Antibody variants against the bacterial protein EII23_01380

How does one antibody cover a surface that is oily in one place, acidic in another and basic in a third? That is the problem posed by this site on EII23_01380, a putative regulatory protein from bacteria. Its strands expose valines and isoleucines, a helix near the C-terminus carries glutamates, and arginines lie toward the N-terminus. All structures and binding effects described here are predicted by computation, and none has been measured in a laboratory.

The target sequence is: MARERVINIGFGNFVLAGRIVGMVSSASLPMKRLREDARAAGRLIDATQGRKTRSILITDSNHVILSAIQPETLSQRFAQEESS

The starting antibody Fv is: VH: EVQLVQSGAEVKKPGSSVKVSCKASGGTFSNNSFSWVRQAPGQGLEWMGVIILFIDFTNYAQKFQGRVTITADESTSTAYMELSSLRSEDTAVYYCARRSTDEGMGLALAYWGQGTLVTVSS VL: NFMLTQPHSVSESPGKTVTISCTRSSGNIGSRYVQWYQQRPGSAPTTVIYDDSKRPSGVPDRFSGSIDSSSNSASLTISGLKTEDEADYYCQSKSLSKMSWVFGGGTKLTVL

Predicted starting complex, target first:
């Protein structure tokens, strides 16, 4: 059945691991345009609490989730969740 | 509703490159991702890579790193896959495929193109 | 990255039930959703199961999917076999940490 497991993405926010399509570094992206486009579409979820965005997660519903957690750290969290 | 129509079969020499197109009609092009999957004769499905259009991000299977390039052209609703330094073992049917955002089929590849046969022979 | 291993072939008579297994080599099968695709000769694959056990519209309820955590495997079960079910079947899962789609090796189902 569906995944119950969650991954901490900072500041007490969690995502359902099984519903994430991808996770990417914000360093290679035009963040101003990305944020504005996602907000206008009603698909932006900002979990940074105003800190610099480091990672972007895309859900299977095409929501864009912004996290201040380093992509390497999140990648490790997803890999550990996959192993448990 | 959503249709993916791929370019026609190609015969290529070893060492050359091939670029396969995948034109989408019906549904929304820019809010989706496209995967490329190949299948050698008598063999299984092999994922090559993905482009996530909304964020213009690509990722490739390690086996194809350095040889594959996946792009998209929103003005023509077309995704492309280019494979370089072709070898005989690259002979395969190449498929484009994408998720359904309308029907809620999770991470499944809901729509597939008809496939493009690429034959690499000397 | 992990592998998904399927039997090379299975066969069964019309009206009977067949189960096709899909075993994950490392990491937990239950950590990510499993999809199943059907591919008839000369055709592109189509989805018969998504999210472990859900059927797309138009797929008969005699197709079912399940997860077995103890054997670290997923299964596609087809009951009431029909000759039209003769096809290749692929399981598929996703590695999020590698952003990869992983297919099983495929199973040829013969309906005798």
């Amino acid at each position: 059945m569906a995944r119950e497991r969650v991954i901490n993405i900072g500041f007490g926010n969690f995502v359902l691991a099984g519903r994430i399509v991808g996770m990417v570094s914000s360093a290679s992206l035009p963040m101003k345009r990305l944020r504005e486009d996602a907000r206008a579409a009603g698909r932006l979820i900002d979990a940074t609490q105003g800190r610099k965005t480091r990672s972007i997660l895309i859900t299977d519903s095409n929501h864009v989730i912004l996290s201040a957690i380093q992509p390497e750290t999140l990648s490790q969290r997803f890999a550990q969740e996959e192993s448990s | 509703e959503v249709q993916l129509v791929q370019s026609g079969a190609e015969v290529k020499k070893p060492g050359s490159s091939v670029k396969v197109s995948c034109k989408a009609s019906g549904g929304t092009f820019s809010n989706n991702s496209f995967s490329w999957v190949r299948q050698a004769p008598g063999q299984g499905l092999e994922w090559m890579g993905v482009i996530i259009l909304f964020i213009d991000f690509t990722n490739y299977a390690q086996k194809f790193q350095g040889r594959v390039t996946i792009t998209a052209d929103e003005s023509t609703s077309t995704a492309y896959m280019e494979l370089s330094s072709l070898r005989s073992e690259d002979t395969a049917v190449y498929y484009c495929a994408r998720r359904s955002t309308d029907e809620g089929m999770g991470l499944a590849l809901a729509y597939w193109g008809q496939g493009t046969l690429v034959t690499v022979s000397s | 990255n992990f592998m998904l291993t399927q039997p090379h072939s299975v066969s069964e008579s019309p009206g009977k039930t067949v189960t096709i297994s899909c075993t994950r080599s490392s990491g937990n099968i239950g950590s990510r959703y499993v999809q199943w695709y059907q591919q008839r000769p000369g055709s592109a694959p189509t989805t018969v199961i998504y999210d472990d056990s859900k059927r797309p519209s138009g797929v008969p309820d005699r197709f079912s999917g399940s997860i077995d955590s103890s054997s670290n495997s997923a299964s596609l079960t087809i009951s009431g076999l029909k000759t039209e079910d003769e096809a290749d079947y692929y399981c598929q899962s996703k590695s999020l940490s590698k952003m990869s789609w992983v297919f099983g090796g495929g199973t040829k189902l013969t309906v005798l």

Residues are numbered sequentially along each chain, without an antibody numbering scheme. Each trial makes one swap in the running best, initially the starting Fv, and is compared with it.

Light-chain S31, in CDR-L1, rests against target E82 on the C-terminal helix. Is S31R harmful or helpful?

Helpful, according to the prediction, and the variant becomes the running best. The arginine forms a salt bridge with target E81, hydrogen-bonds to the backbone of E81 and S84, and lies against R5, E81 and E82. Nearby, light-chain I29 and R32 gain hydrogen bonds to target R3 and F78, respectively. Reaching the acidic end of the helix probably outweighs the cost of placing a positive charge near target R5.

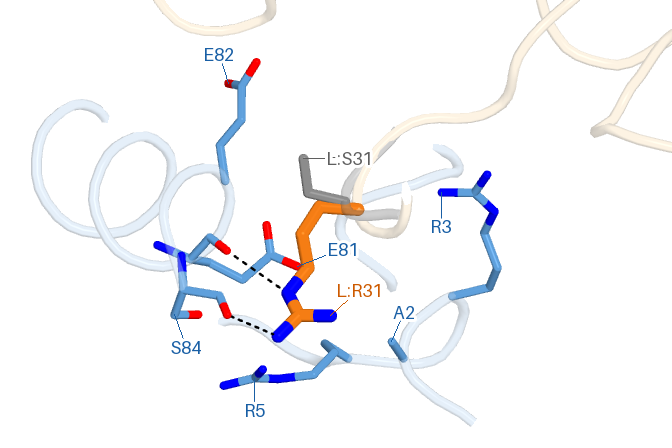
Light-chain S31R is shown with the old side chain in gray, the new one in orange, and target residues including R5, E81, E82 and S84 in blue. Only one of the repeated predictions is pictured each time, with dashes for its possible hydrogen bonds; the discussion ignores those that don't recur across predictions.

Light-chain D52, in CDR-L2, forms a salt bridge with target R3. What would you expect from D52W?

Expect weaker binding, so D52 stays. The tryptophan touches target A2, but the salt bridge is gone, as are the backbone hydrogen bonds from light-chain I29 and G30 to R3. The aspartate may hold the target's N-terminal segment in a way that a neutral ring cannot.

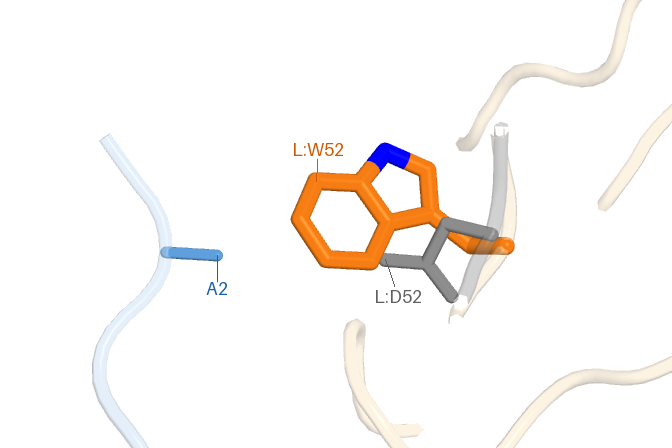
Light-chain D52W is shown beside target A2, with the old binder laid onto the new pose.

Heavy-chain F54, in CDR-H2, sits against V64 on a target strand. Can you say whether F54D raises binding?

It doesn't; it lowers predicted binding sharply, and F54 is kept. The variant cannot be placed reliably on the target, so its contacts are unknown. A likely explanation is that aspartate gives up the ring's nonpolar surface and brings a charge to a patch that offers little in exchange for the water it must shed.

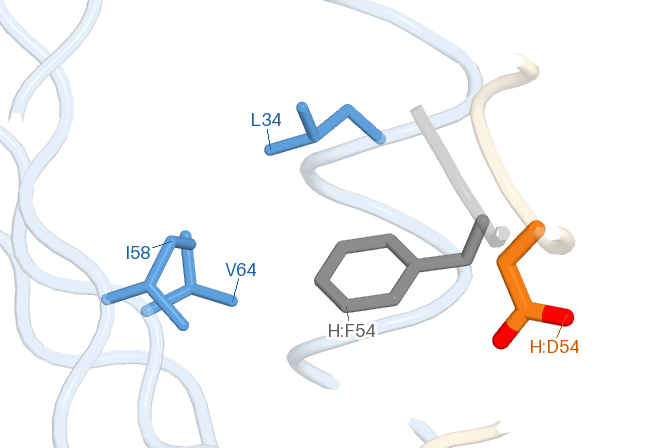
Heavy-chain F54D is laid onto the earlier design's pose, near target L34, I58 and V64.

Light-chain S95, in CDR-L3, only grazes target E82. Is S95Y harmful or helpful?

Neither, apparently: predicted binding is about the same, and the running best keeps its serine. The tyrosine makes fuller contact with E82, but light-chain R24 stops leaning on that residue, and light-chain I29 and R32 lose backbone hydrogen bonds to target R3. The gain and the losses may cancel.

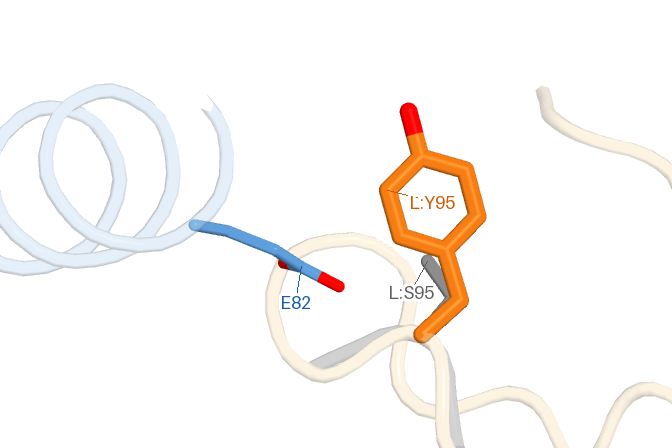
Light-chain S95Y is shown beside target E82.

Light-chain R31 pairs with the charge of target E81 and hydrogen-bonds to the backbone of E81 and S84. What would you expect if R31N were applied?

Expect weaker binding, and the arginine stays. Asparagine hydrogen-bonds to target R5 and the E81 backbone, but lacks the salt bridge and the bond to S84. Target E82 also changes partners, gaining hydrogen bonds with light-chain L96 and S97 while losing its salt bridge to light-chain R24. The new hydrogen bonds seem insufficient to replace what the longer, charged side chain provides.

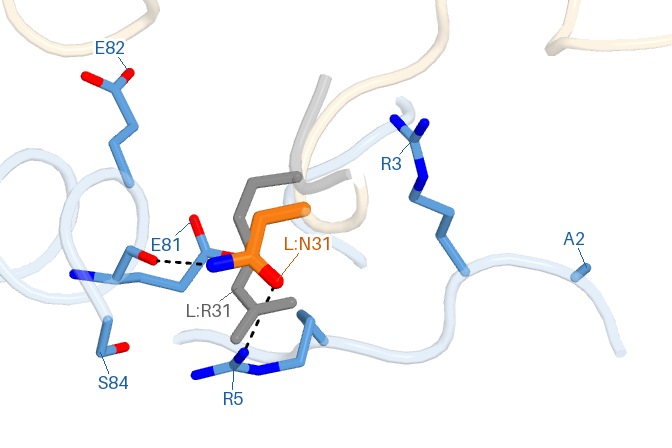
Light-chain R31N is shown among target residues including R5, E81, E82 and S84.

Light-chain R32, in CDR-L1, forms salt bridges with target E81 and E82, along with hydrogen bonds to R3 and the backbone of F78. Does R32H raise binding?

It doesn't; predicted binding falls steeply, and the swap is dropped. No dependable model of the complex emerges. Histidine is shorter than arginine and mostly uncharged at neutral pH, so it probably cannot engage the neighboring glutamates in the same way.

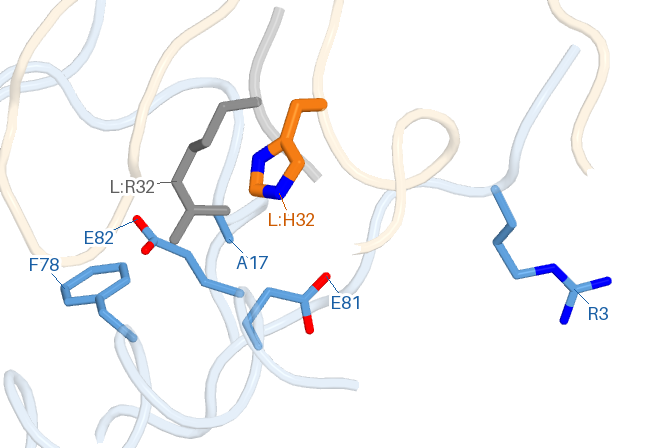
Light-chain R32H is shown with target R3, A17, F78, E81 and E82.

Heavy-chain F57, in CDR-H2, leans on V24 in a target strand. Is F57K harmful or helpful?

Neither, by the prediction, so F57 remains. The lysine lies against target L29 instead of V24. Its hydrocarbon stem may supply comparable nonpolar contact while its charged tip stays in water, which would suggest that this position does not depend on an aromatic ring.

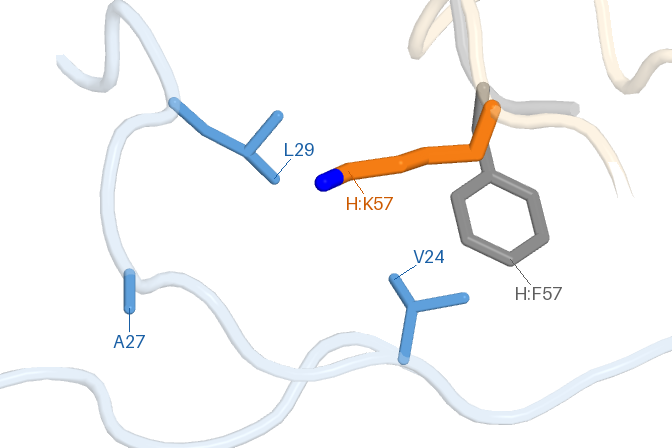
Heavy-chain F57K is shown with target V24, A27 and L29.

Heavy-chain G106, in CDR-H3, makes only glancing contact with target R19 and D60. What would you expect from G106F?

Expect much weaker binding, and the glycine is retained. The variant's position on the target is too uncertain for contacts to explain the result. There may be no room for a ring here, or the loop may need a backbone shape that glycine adopts most easily. A residue that hardly meets the target is not necessarily free to change.

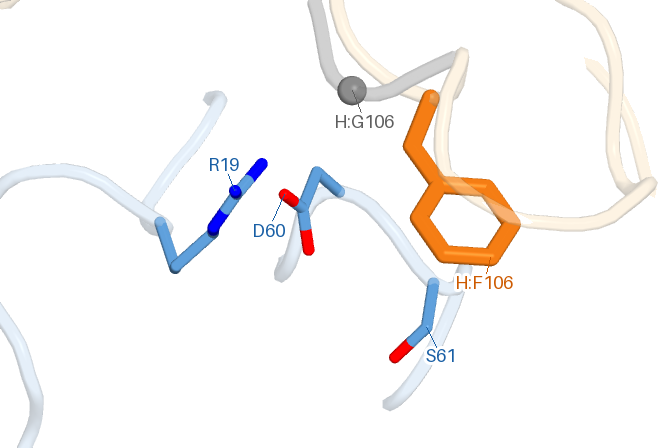
Heavy-chain G106F is shown with target R19, D60 and S61.

Light-chain R32 lies against target E82 and pairs with the charges of both E81 and E82. Can you say whether R32I raises binding?

It doesn't; it lowers predicted binding greatly, and R32 stays. As with histidine, there is no trustworthy bound arrangement to inspect. Isoleucine's branched, nonpolar side chain can form neither salt bridges nor hydrogen bonds. Together, the two swaps suggest that this position relies on a positive charge with a long reach.

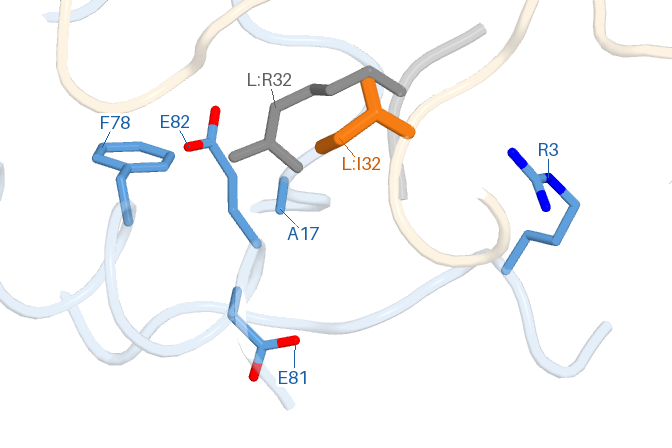
Light-chain R32I is shown with target R3, A17, F78, E81 and E82.

Light-chain R31 touches target R5, E81 and E82, with a salt bridge to E81 and hydrogen bonds to the target backbone. Is R31K harmful or helpful?

Harmful, the prediction says, so the running best is unchanged. Lysine touches E82 and still sits near the like charge of R5, but it makes neither the salt bridge nor the backbone hydrogen bonds. Since serine, asparagine and lysine all rank below arginine, the advantage probably comes from arginine's broad, flat guanidinium group, which combines charge with widely spaced hydrogen-bond donors.

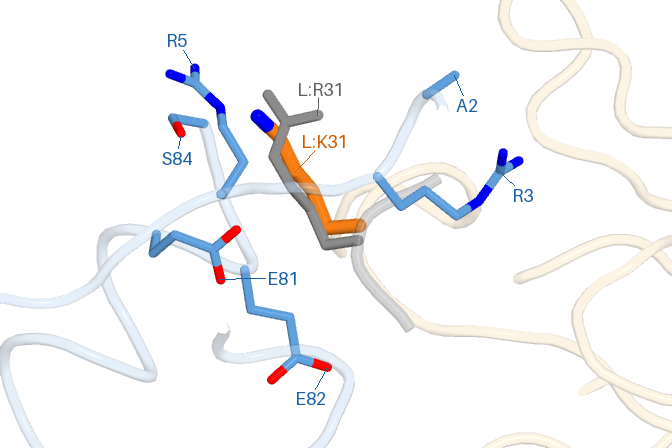
Light-chain R31K is shown among target residues including R5, E81, E82 and S84.

Light-chain Y33, in CDR-L1, lies across target R3, G18 and R19. What would you expect if Y33Q were applied?

Expect weaker binding, which leaves Y33 in place. Glutamine touches G18 and hydrogen-bonds to its backbone, but no longer covers R3 or R19, and light-chain I29 loses its backbone hydrogen bond to R3. An aromatic face suits arginine side chains, and that broad contact is probably worth more than the new polar one.

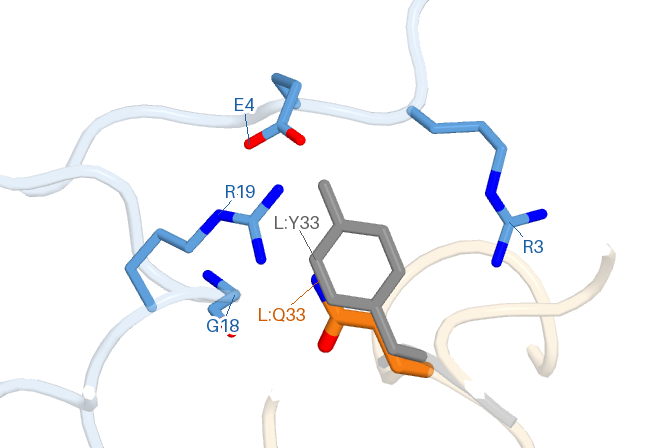
Light-chain Y33Q is shown with target R3, E4, G18 and R19.

Heavy-chain T101, in CDR-H3, just brushes D60 and N62 in a target loop. Does T101V raise binding?

It does in the prediction, and V101 joins light-chain R31 in the running best. The valine settles against target S61, while heavy-chain F54 gains contact with target I58 and N62. Valine has nearly the shape of threonine, with a methyl in place of the hydroxyl. It may fit against the loop without the cost of burying a poorly paired polar group.

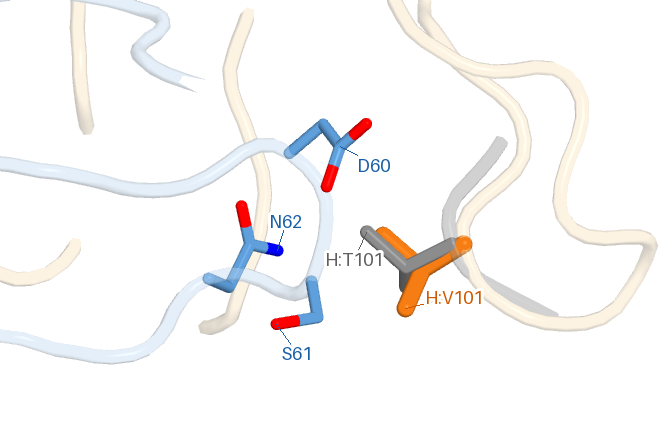
Heavy-chain T101V is shown with target D60, S61 and N62.

Heavy-chain N31, in CDR-H1, hydrogen-bonds through its backbone to target N62. Is N31D harmful or helpful?

Neither, apparently, as computed binding is about level, and the swap is not carried forward. Aspartate keeps the backbone bond and adds a salt bridge with target R43. That attraction may do little more than repay the cost of drawing both charges away from water.

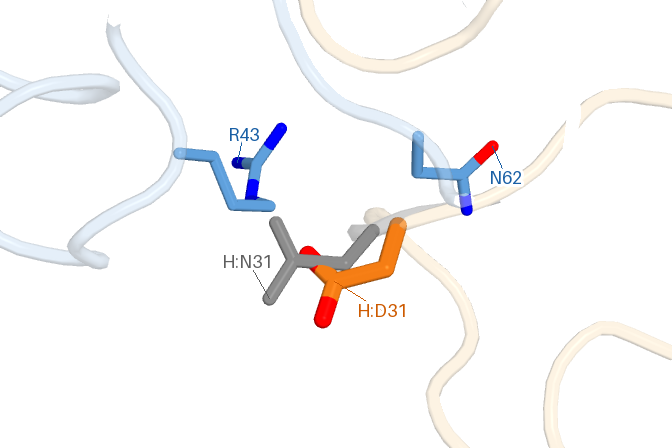
Heavy-chain N31D is shown with target R43 and N62.

Heavy-chain I55, in CDR-H2, nestles against target L34 and I58 in the running best. What would you expect from I55V?

Expect stronger binding, and this variant becomes the running best. The valine contacts target V24, L29 and I56. Its neighbor, heavy-chain F54, trades target I58 and N62 for L34 and D37, and heavy-chain R99 gains contact with target D60, although light-chain R24 draws back from target E82. Removing one carbon seems to let the loop seat itself more comfortably on the nonpolar patch.

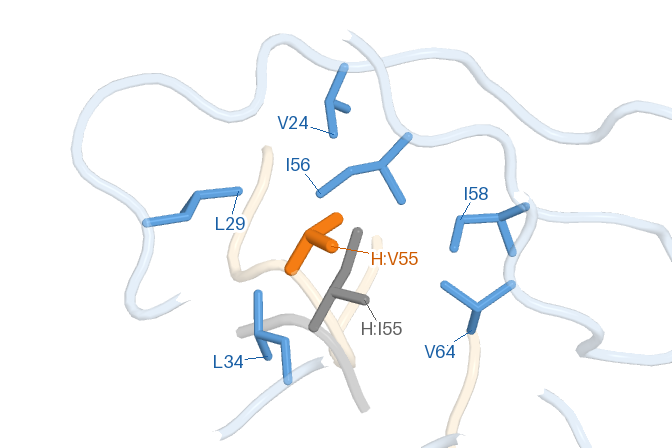
Heavy-chain I55V is shown with target V24, L29, L34, I56, I58 and V64.

Light-chain S97, in CDR-L3, now sits against target F78 and A79 and hydrogen-bonds to E82 through both backbone and side chain. Can you say whether S97Y raises binding?

It doesn't; predicted binding is far weaker, and the serine stays. Tyrosine keeps only the contact with A79. Light-chain L96 also loses its backbone hydrogen bond to target E82, and light-chain K94 its bond to target I20. A restored salt bridge from light-chain R24 to E82 does not make up the difference. The ring is probably too bulky to let this loop lie close to the helix.

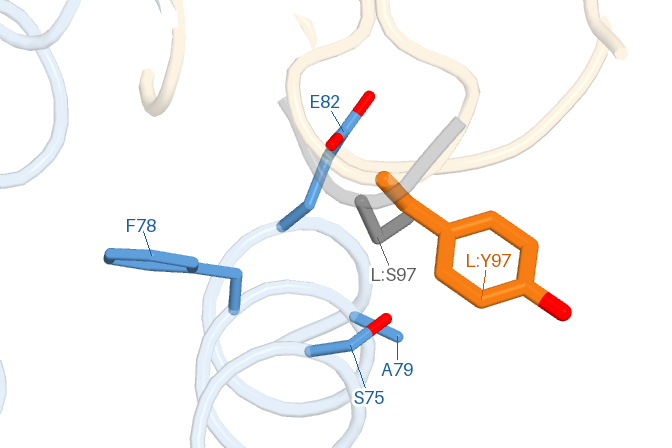
Light-chain S97Y is shown with target S75, F78, A79 and E82.

The best design overall carries light-chain S31R with heavy-chain T101V and I55V. It ranks far above the starting Fv in predicted binding, and its interface is modelled with confidence.

Its sequence is: VH: EVQLVQSGAEVKKPGSSVKVSCKASGGTFSNNSFSWVRQAPGQGLEWMGVIILFVDFTNYAQKFQGRVTITADESTSTAYMELSSLRSEDTAVYYCARRSVDEGMGLALAYWGQGTLVTVSS VL: NFMLTQPHSVSESPGKTVTISCTRSSGNIGRRYVQWYQQRPGSAPTTVIYDDSKRPSGVPDRFSGSIDSSSNSASLTISGLKTEDEADYYCQSKSLSKMSWVFGGGTKLTVL

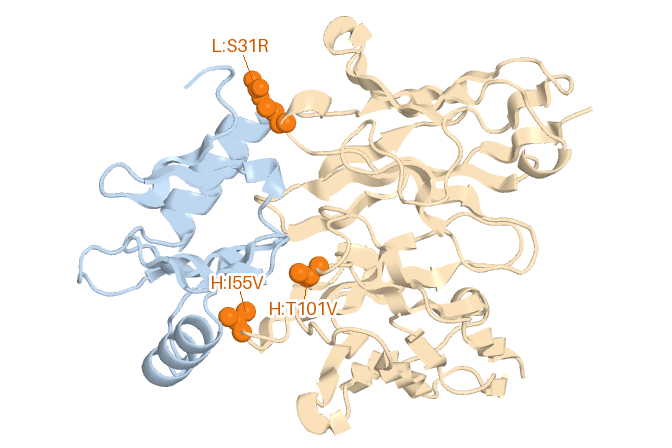
The whole final complex is shown with the target in pale blue, the binder in pale orange, and the side chains from light-chain S31R and heavy-chain I55V and T101V as orange spheres.

What, then, does this target want from a binder? At the acidic end of its C-terminal helix, the predictions favor arginine at light-chain positions 31 and 32. In the final model, R32 supplies the salt bridges to target E81 and E82, while R31 lies against those glutamates and hydrogen-bonds to the S84 backbone. The predictions also favor a small hydrogen-bonding residue at light-chain 97, an aromatic ring at light-chain 33 over target G18 and R19, and aspartate over tryptophan at light-chain 52, though its salt bridge is absent from the final model.

On the heavy chain, the predictions favor nonpolar side chains of a fitting size: phenylalanine at 54 and valine at 55 on the target's oily patch, and valine at 101 against target S61, with glycine kept at 106. Heavy-chain R99 and L107 and light-chain N28, D51, K94 and L96 also contribute to the modelled interface, but no trial tests them. Heavy-chain 31 and 57 and light-chain 95 each tolerate the swap tried without a predicted gain.

The changes to avoid, on these predictions, are a negative charge at heavy-chain 54, bulky rings at heavy-chain 106 or light-chain 52 and 97, loss of the ring at light-chain 33, and replacement of the arginines at light-chain 31 and 32, even by lysine at 31.